User: The target is small, acid-soluble spore protein I from Domibacillus, possibly one domain of it: MNLRNAIIQNLHGQNENQLSATIQDAVAQGEEKTLPGLGVMFELFWKNSQNDEKQVVLQKMASALQS

The starting binder is a nanobody, numbered sequentially: QVQLQESGGGLVQAGGSLRLSCAASERSGRILTMGWFRQGPGKEREFAAAIFWSPGSTYYADSVKGRFTISRDNDKNTVYLQMNSLKPDDTAVYYCAALVRLQDGLPSDEDYYDYWGQGTQVTVSS

Computed backbone of the complex, before any changes:
Amino acid sequence: MNLRNAIIQNLHGQNENQLSATIQDAVAQGEEKTLPGLGVMFELFWKNSQNDEKQVVLQKMASALQS
Amino acid sequence: QVQLQESGGGLVQAGGSLRLSCAASERSGRILTMGWFRQGPGKEREFAAAIFWSPGSTYYADSVKGRFTISRDNDKNTVYLQMNSLKPDDTAVYYCAALVRLQDGLPSDEDYYDYWGQGTQVTVSS
Repeated sequence: MNLRNAIIQNLHGQNENQLSATIQDAVAQGEEKTLPGLGVMFELFWKNSQNDEKQVVLQKMASALQS
Repeated sequence: QVQLQESGGGLVQAGGSLRLSCAASERSGRILTMGWFRQGPGKEREFAAAIFWSPGSTYYADSVKGRFTISRDNDKNTVYLQMNSLKPDDTAVYYCAALVRLQDGLPSDEDYYDYWGQGTQVTVSS
């Protein structure tokens, strides 16, 4: 078993409300150990999104990184 | 907060069986993973078994594969450890652990878990 698979196993079956709570908790904690979970969720978003959705996210991320 | 209460420990002869239970007494239903660890006399605490709650997938330490079975009851927020073909080396305090927040790591790592039970003693006589 690897880290990616363990994270996916724990995300299994979560609906949108549960995913929202998971993301909010990870962001609010700000701990390094929550970063791989956020990364896997971002990968899922990326693989399942259209280019316009990706572009909105990229613009926001780029803006945040220039501060 | 999550509280974990182990039960089912005791004295058993080698070759025998025991079933441990661990009940989570919290009102969330947000358990992601539950696991069992054990600490034998004079030894470091070590991983035994884990179950990913939603999919029911299981993971075992090599030393217990084929002899121990972890399972859960969703309705009772309870995890079980069926221990068969017990050996004197299985003598330990067995601890239940629970993950409720998504984080990195493997279920075999102690730092993976948010909450721990108090432990239940299992003694296997030769």

Where does it sit?

Expert: On a mostly helical surface that includes target Met1 to Gln14 and Lys33 to Pro36. Binder Leu32, Thr33, Phe52, Leu102 and Tyr112 converge on target Asn10. Every structure and binding effect here is a computational prediction, not a measurement.

User: Rate the binder substitution Pro55Ala as positive, negative or null for affinity.

Expert: Null, most likely. In CDR2, proline touches target Gln9 and His12, while alanine keeps only His12, so the ring seems dispensable. The starting design remains the running best.

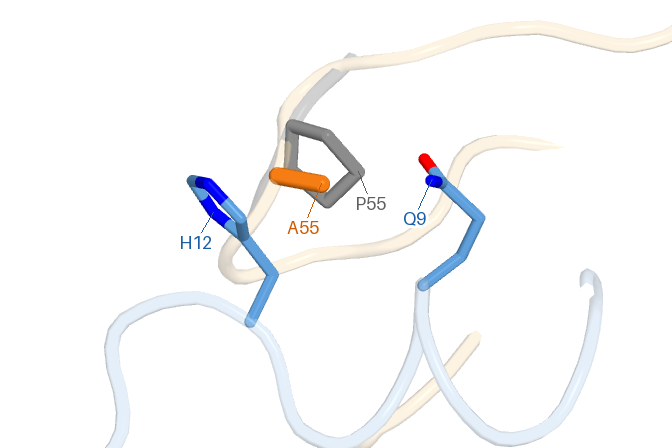
Pro55Ala beside target Gln9 and His12, with the old side chain gray, the new one orange and target residues blue. Dashes in these pictures mark polar contacts in a single prediction; the text goes by what most predictions agree on, which may be fewer bonds.

User: Would you expect Phe52Leu with Ser54Asn to loosen the hold?

Expert: Yes, the predicted hold loosens greatly, with no reliable pose. Binder Phe52 spans target Met1, Ala6, Gln9 and Asn10, and Ser54 hydrogen-bonds to target His12. Either change could be responsible.

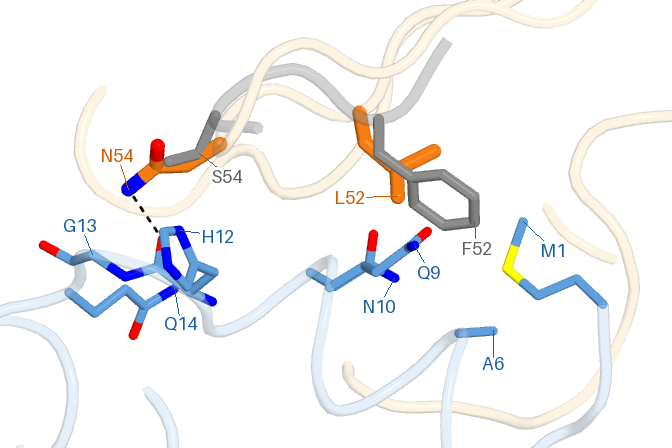
Phe52Leu and Ser54Asn, with target Met1, Ala6, Gln9, Asn10 and His12.

User: How would Phe52Asn with Tyr59Met fare against the running best?

Expert: Likely far worse, and its placement is uncertain. Both original rings rest on target Met1, and a small amide and a flexible chain may be poor replacements for their broad faces.

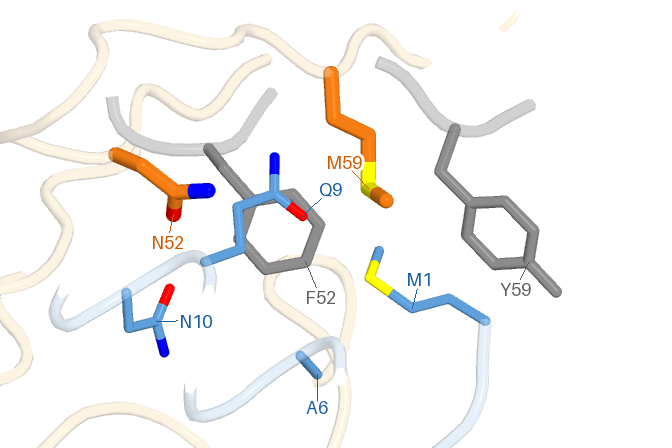
Phe52Asn and Tyr59Met, with target Met1, Ala6, Gln9 and Asn10.

User: True or false: Phe52Asn, Gln103Tyr and Asp104Trp together strengthen binding.

Expert: False; predicted binding weakens, without a dependable pose. Besides removing the Phe52 ring, this variant alters two CDR3 residues lying against target Lys33. The effects cannot be separated.

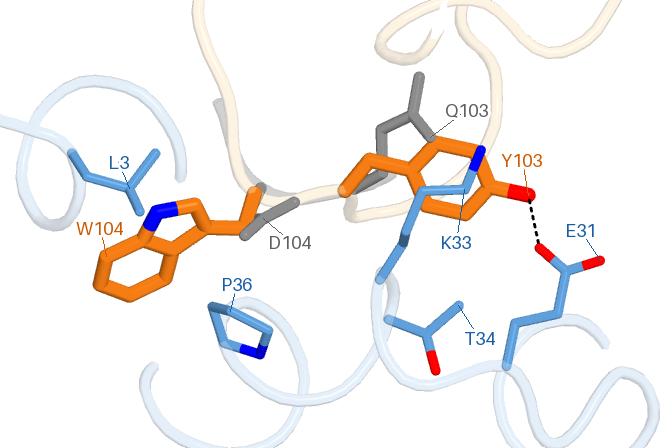
Asp104Trp and Gln103Tyr, with target Leu3, Lys33 and Pro36.

User: How would you describe the impact of Leu32Phe, Ser54Asn and Pro107Ala?

Expert: Strongly negative, most likely. The original residues touch target Asn10, His12 and Met1, respectively. The variant has no convincing placement, so its new contacts are unknown.

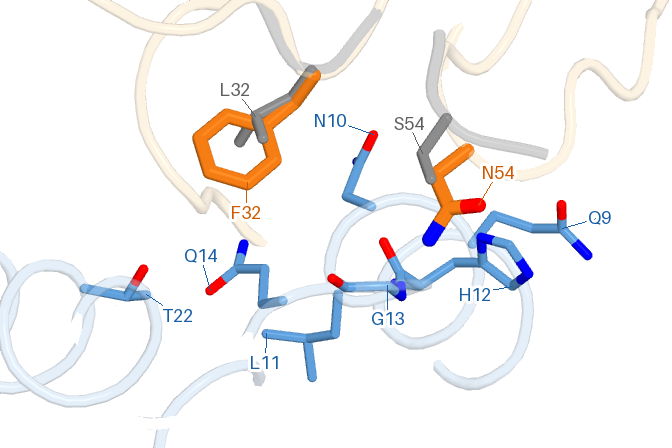
Ser54Asn and Leu32Phe laid onto the earlier design's pose, with target Asn10, His12 and Thr22.

User: Verdict on Leu99Ser?

Expert: Highly detrimental in the prediction, with no trustworthy pose. Binder Leu99 only grazes target Asn10, so contacts don't explain this. Its nonpolar bulk may support the shape of CDR3.

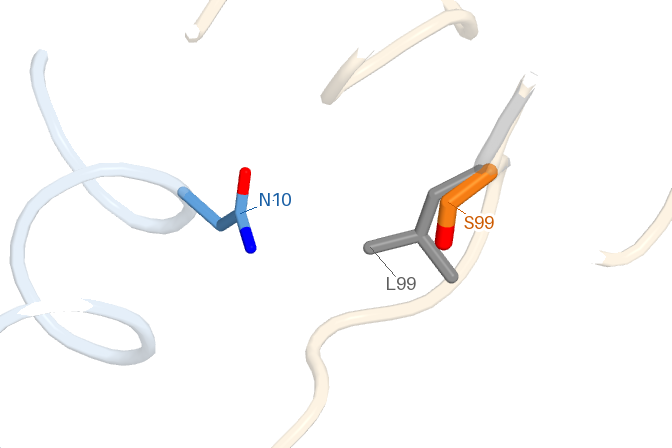
Leu99Ser laid onto the earlier design's pose, with target Asn10.

User: Is Leu102Pro positive, negative or null?

Expert: Negative, most likely, and the pose becomes uncertain. Leucine nestles among target Ile7, Asn10, Leu11 and Thr22. Proline has less reach and restricts the backbone, either of which could spoil that fit.

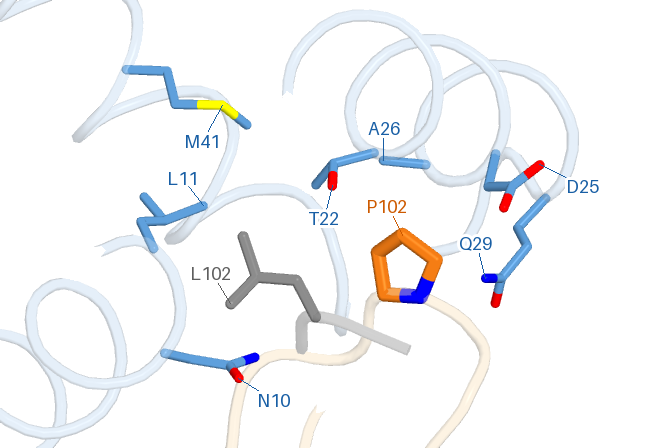
Leu102Pro, with target Asn10, Leu11 and Thr22.

User: Would Asp104Gly loosen the hold?

Expert: No, it is predicted to tighten it greatly, and becomes the running best. Glycine keeps the backbone hydrogen bond to target Lys33 but gives up packing on Lys33 and Pro36, while binder Leu106 leaves target Leu3. Fewer contacts don't explain a gain; perhaps aspartate's charge is costly beside this largely nonpolar patch.

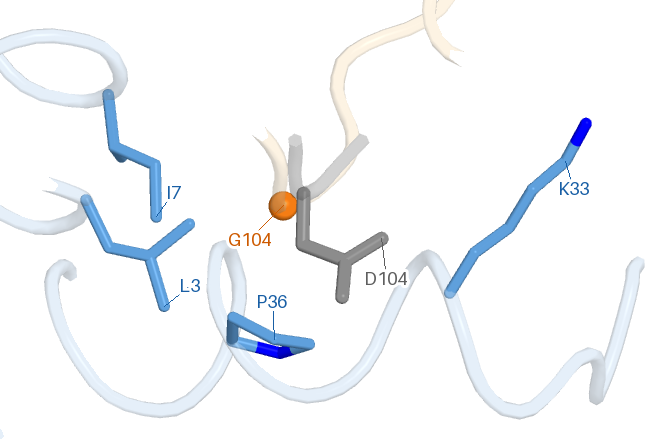
Asp104Gly, with target Leu3, Ile7, Lys33 and Pro36.

User: How would Ser57Ala, Arg101Asp and Leu106Val fare together?

Expert: Likely worse than the running best. Binder position 57 loses its hydrogen bond to target Gln9. Arg101 lies along target Asp25 and bonds to Gln29, whereas aspartate merely brushes Gln29 and may be repelled by Asp25. Valine keeps leucine's contacts with target Met1 and Asn2.

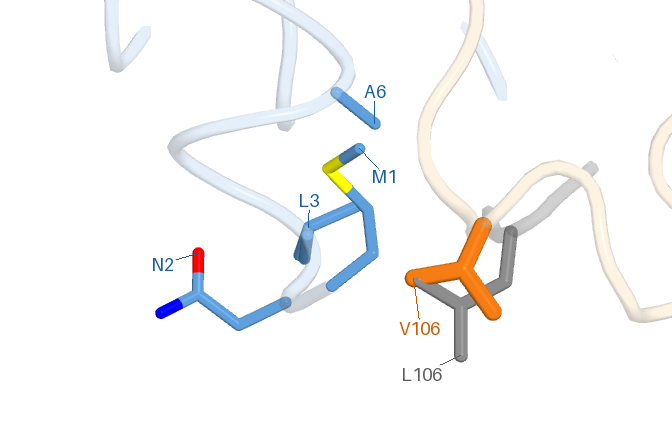
Leu106Val, with target Met1, Asn2, Leu3 and Ala6.

User: True or false: Pro55Ala, Arg101His and Gly104Trp together strengthen binding.

Expert: True, predicted binding improves, and all three carry forward. Tryptophan covers target Leu3, Arg4, Ile7 and Pro36 while keeping the backbone bond to Lys33. Histidine hydrogen-bonds to target Asp25 in place of Gln29, and alanine gains a backbone bond to target His12. Burying the nonpolar patch plausibly helps, though no substitution is isolated here.

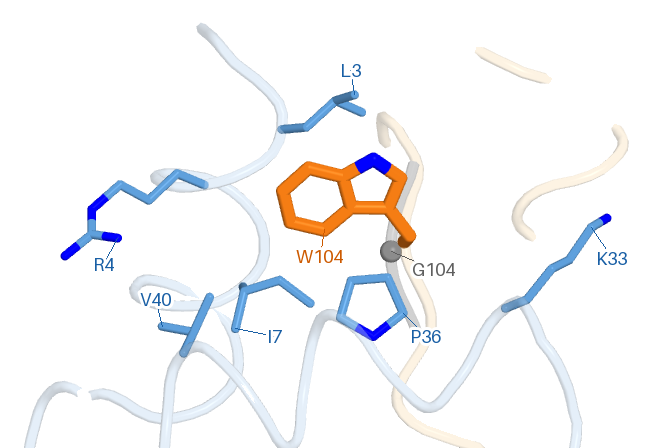
Gly104Trp, with target Leu3, Arg4, Ile7, Lys33 and Pro36.

User: What is the impact of Phe52Lys, Ser54Thr and Leu106Ile?

Expert: Very negative, most likely, with no settled pose. Lysine puts a charge where the ring packs against the target's first helix, a plausible cause. But binder Ser54's bonds to the backbone of target Asn10 and His12, and Leu106's packing on the target's N-terminus, are also at stake.

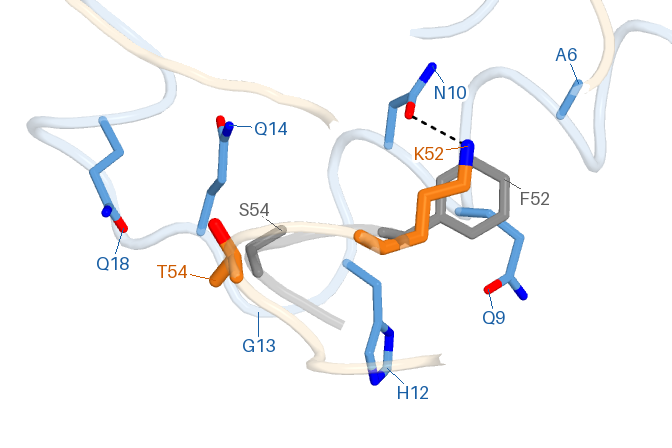
Ser54Thr and Phe52Lys, with target Ala6, Gln9, Asn10 and His12.

User: Verdict on Ser54Leu, Leu99Ile and Leu106His?

Expert: Detrimental, as modelled. Leu54 trades serine's hydrogen bonds for packing on target Gly13 and Gln14. His106 bonds to the backbone of target Met1 but packs only on Leu3. Ile99 loses touch with target Asn10, as do binder Leu102 and Tyr112, and that erosion around Asn10 may be the cost.

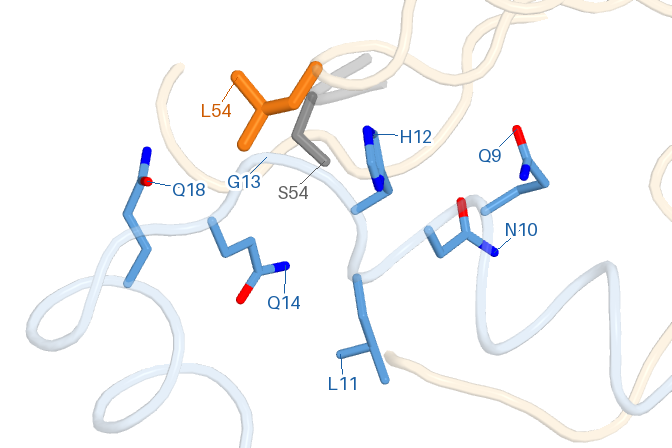
Ser54Leu, with target Asn10, His12, Gly13 and Gln14.

User: Rate Ser54Ile with Gln103Ile.

Expert: Positive, most likely, making this the running best. Ile54 also exchanges hydrogen bonds for packing on target Gly13 and Gln14, but here binder Tyr112 keeps its bond to target Asn10. Ile103 lies against target Lys33, as glutamine does, and binder Leu102 regains target Leu11. Nonpolar packing may outweigh the lost bonds, though either isoleucine could be responsible.

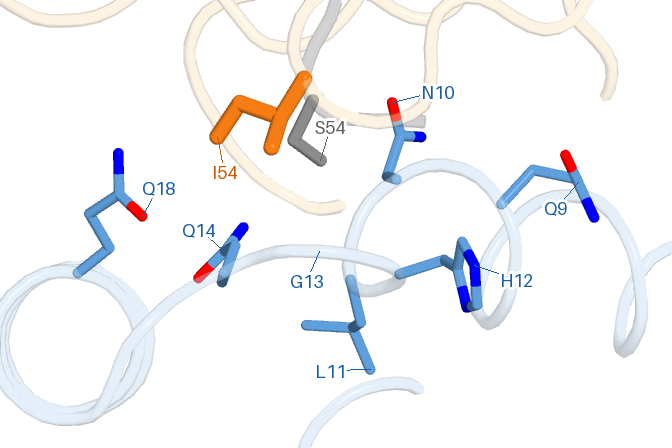
Ser54Ile, with target Asn10, His12, Gly13 and Gln14.

User: Would Ile103Asp loosen the hold?

Expert: Yes, sharply, by prediction. Aspartate still touches target Lys33, but no salt bridge appears. Binder Leu102 loses target Ile7 and Leu11, and Trp104 loses target Arg4, suggesting that the substitution unseats the neighbouring CDR3 residues.

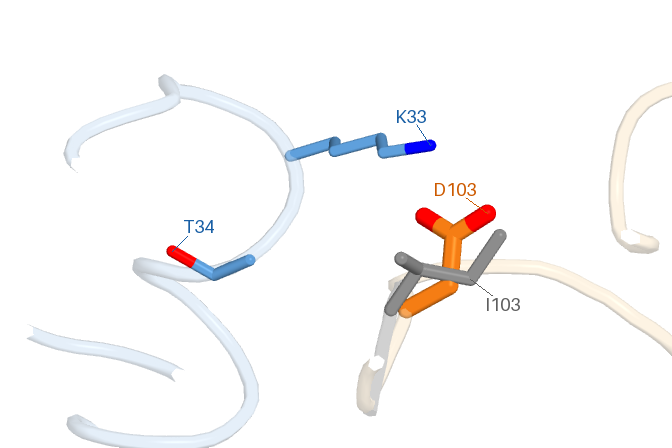
Ile103Asp, with target Lys33 and Thr34.

User: How would Leu32Tyr fare?

Expert: Likely far worse than the running best. This CDR1 residue gains a hydrogen bond to target Asp25 but stops packing on Asn10. Binder His101 also loses target Gln29, and Leu102 loses target Gly37, so the larger ring may crowd CDR3.

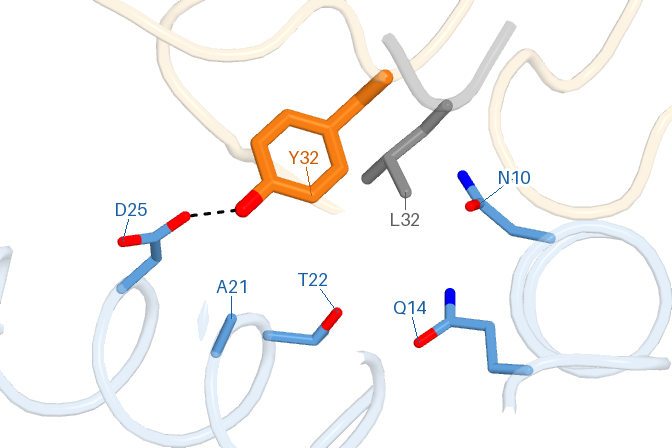
Leu32Tyr, with target Asn10, Thr22 and Asp25.

User: True or false: Leu102Phe strengthens binding.

Expert: False; computed binding gets weaker. Phenylalanine retains target Ile7, Leu11, Thr22 and Gly37, reaches Met41 and adds a backbone hydrogen bond to Asp25, but leaves Asn10. Leucine's shape apparently suits this hollow better despite the additions.

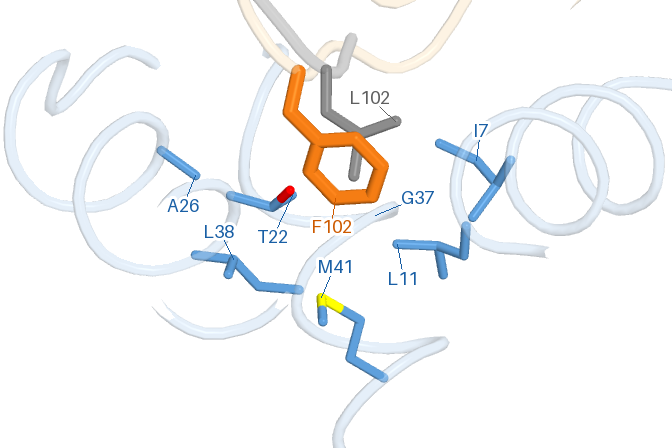
Leu102Phe, with target Ile7, Leu11, Thr22, Gly37 and Met41.

User: Describe the impact of Ile54Thr, Ser57Tyr and Trp104Gln.

Expert: Negative, most likely. Threonine loses target Gln14, and tyrosine trades serine's bond to target Gln9 for one to His12, packing on both. Glutamine keeps the backbone bond to target Lys33 but misses Arg4 and Ile7. Binder Leu102 also leaves target Ile7, so reduced nonpolar cover may be the problem.

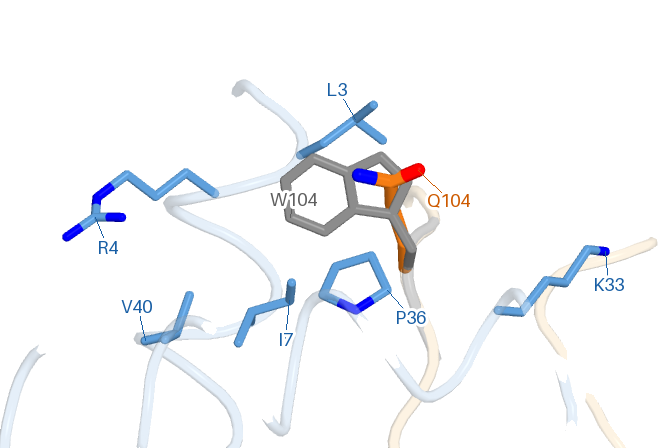
Trp104Gln, with target Leu3, Arg4, Ile7, Lys33 and Pro36.

User: Verdict on Ile54Ser, Ile103Arg and Trp104Tyr?

Expert: Severely detrimental, according to the prediction. Serine recovers its bonds to the backbone of target Asn10 and His12. However, arginine brings a like charge against target Lys33, tyrosine falls short of target Arg4 and Ile7, and binder Leu102 loses target Ile7 and Leu11. The restored bonds apparently cannot compensate.

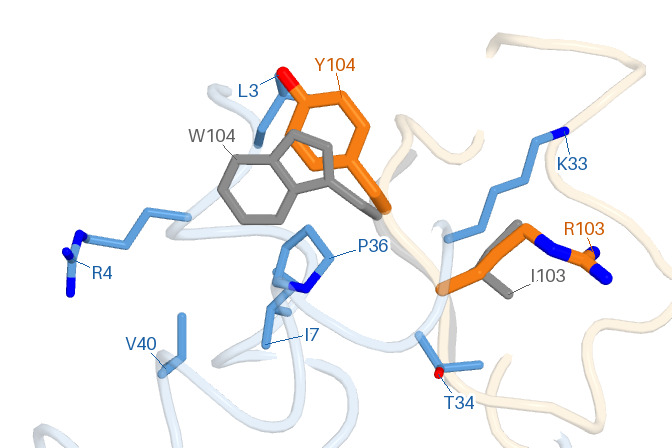
Trp104Tyr and Ile103Arg, with target Leu3, Arg4, Ile7, Lys33 and Pro36.

User: Rate Ile54Val with Tyr59Lys.

Expert: Strongly negative, most likely, with no credible pose. Valine shortens the side chain resting on target Gly13 and Gln14, and lysine replaces the ring on target Met1 with a charged chain. Either could matter.

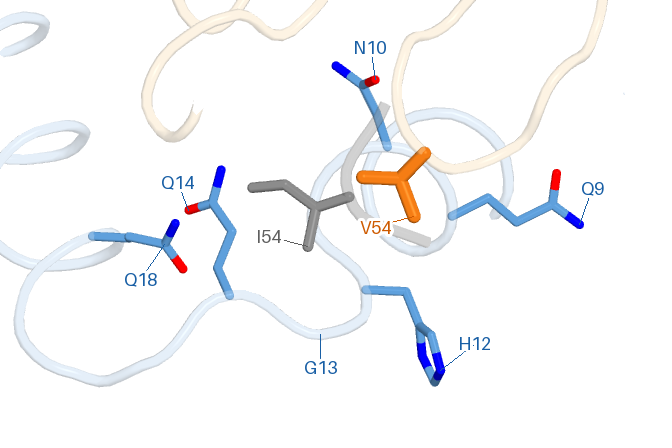
Ile54Val, with target His12, Gly13 and Gln14.

User: Which design is best overall?

Expert: The one carrying Ser54Ile, Pro55Ala, Arg101His, Gln103Ile and Asp104Trp: QVQLQESGGGLVQAGGSLRLSCAASERSGRILTMGWFRQGPGKEREFAAAIFWIAGSTYYADSVKGRFTISRDNDKNTVYLQMNSLKPDDTAVYYCAALVHLIWGLPSDEDYYDYWGQGTQVTVSS

It is predicted to bind far better than the start, with a confidently modelled interface.

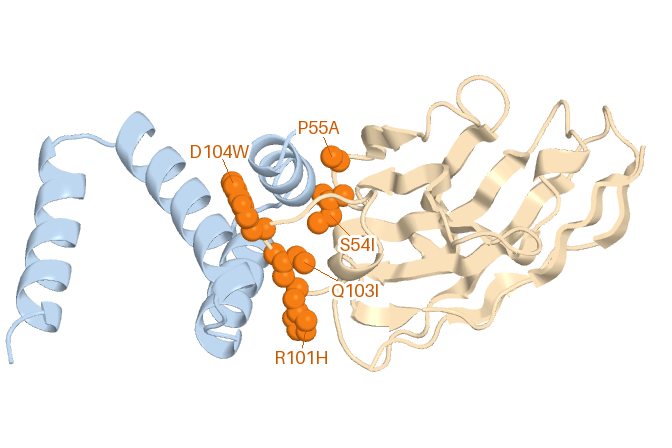
The whole final complex, with the target pale blue, the binder pale orange and side chains that differ from the start as orange spheres.

User: What does this target want from a binder?

Expert: The predictions favor nonpolar cover from CDR3: leucine at binder position 102 between target Ile7, Leu11 and Thr22, an uncharged residue such as isoleucine at 103, and tryptophan at 104 over target Leu3, Ile7 and Pro36, with its backbone bonded to Lys33. They also favor keeping target Asn10 surrounded by binder Leu32, Thr33, Phe52 and Tyr112, with Leu99 nearby.

The best design adds binder Ile54 against target Gly13 and Gln14 and His101 bonded to target Asp25, and retains Tyr59 on target Met1. Evidence for these, and for Phe52, Ile103 and Trp104, comes largely from combined substitutions.

The predictions disfavor aspartate at binder 103 or 104, serine at 99, tyrosine at 32, and proline or phenylalanine at 102. Every variant replacing Phe52 or Tyr59 also fares worse, and a new hydrogen bond is no guarantee of gain when existing packing is lost.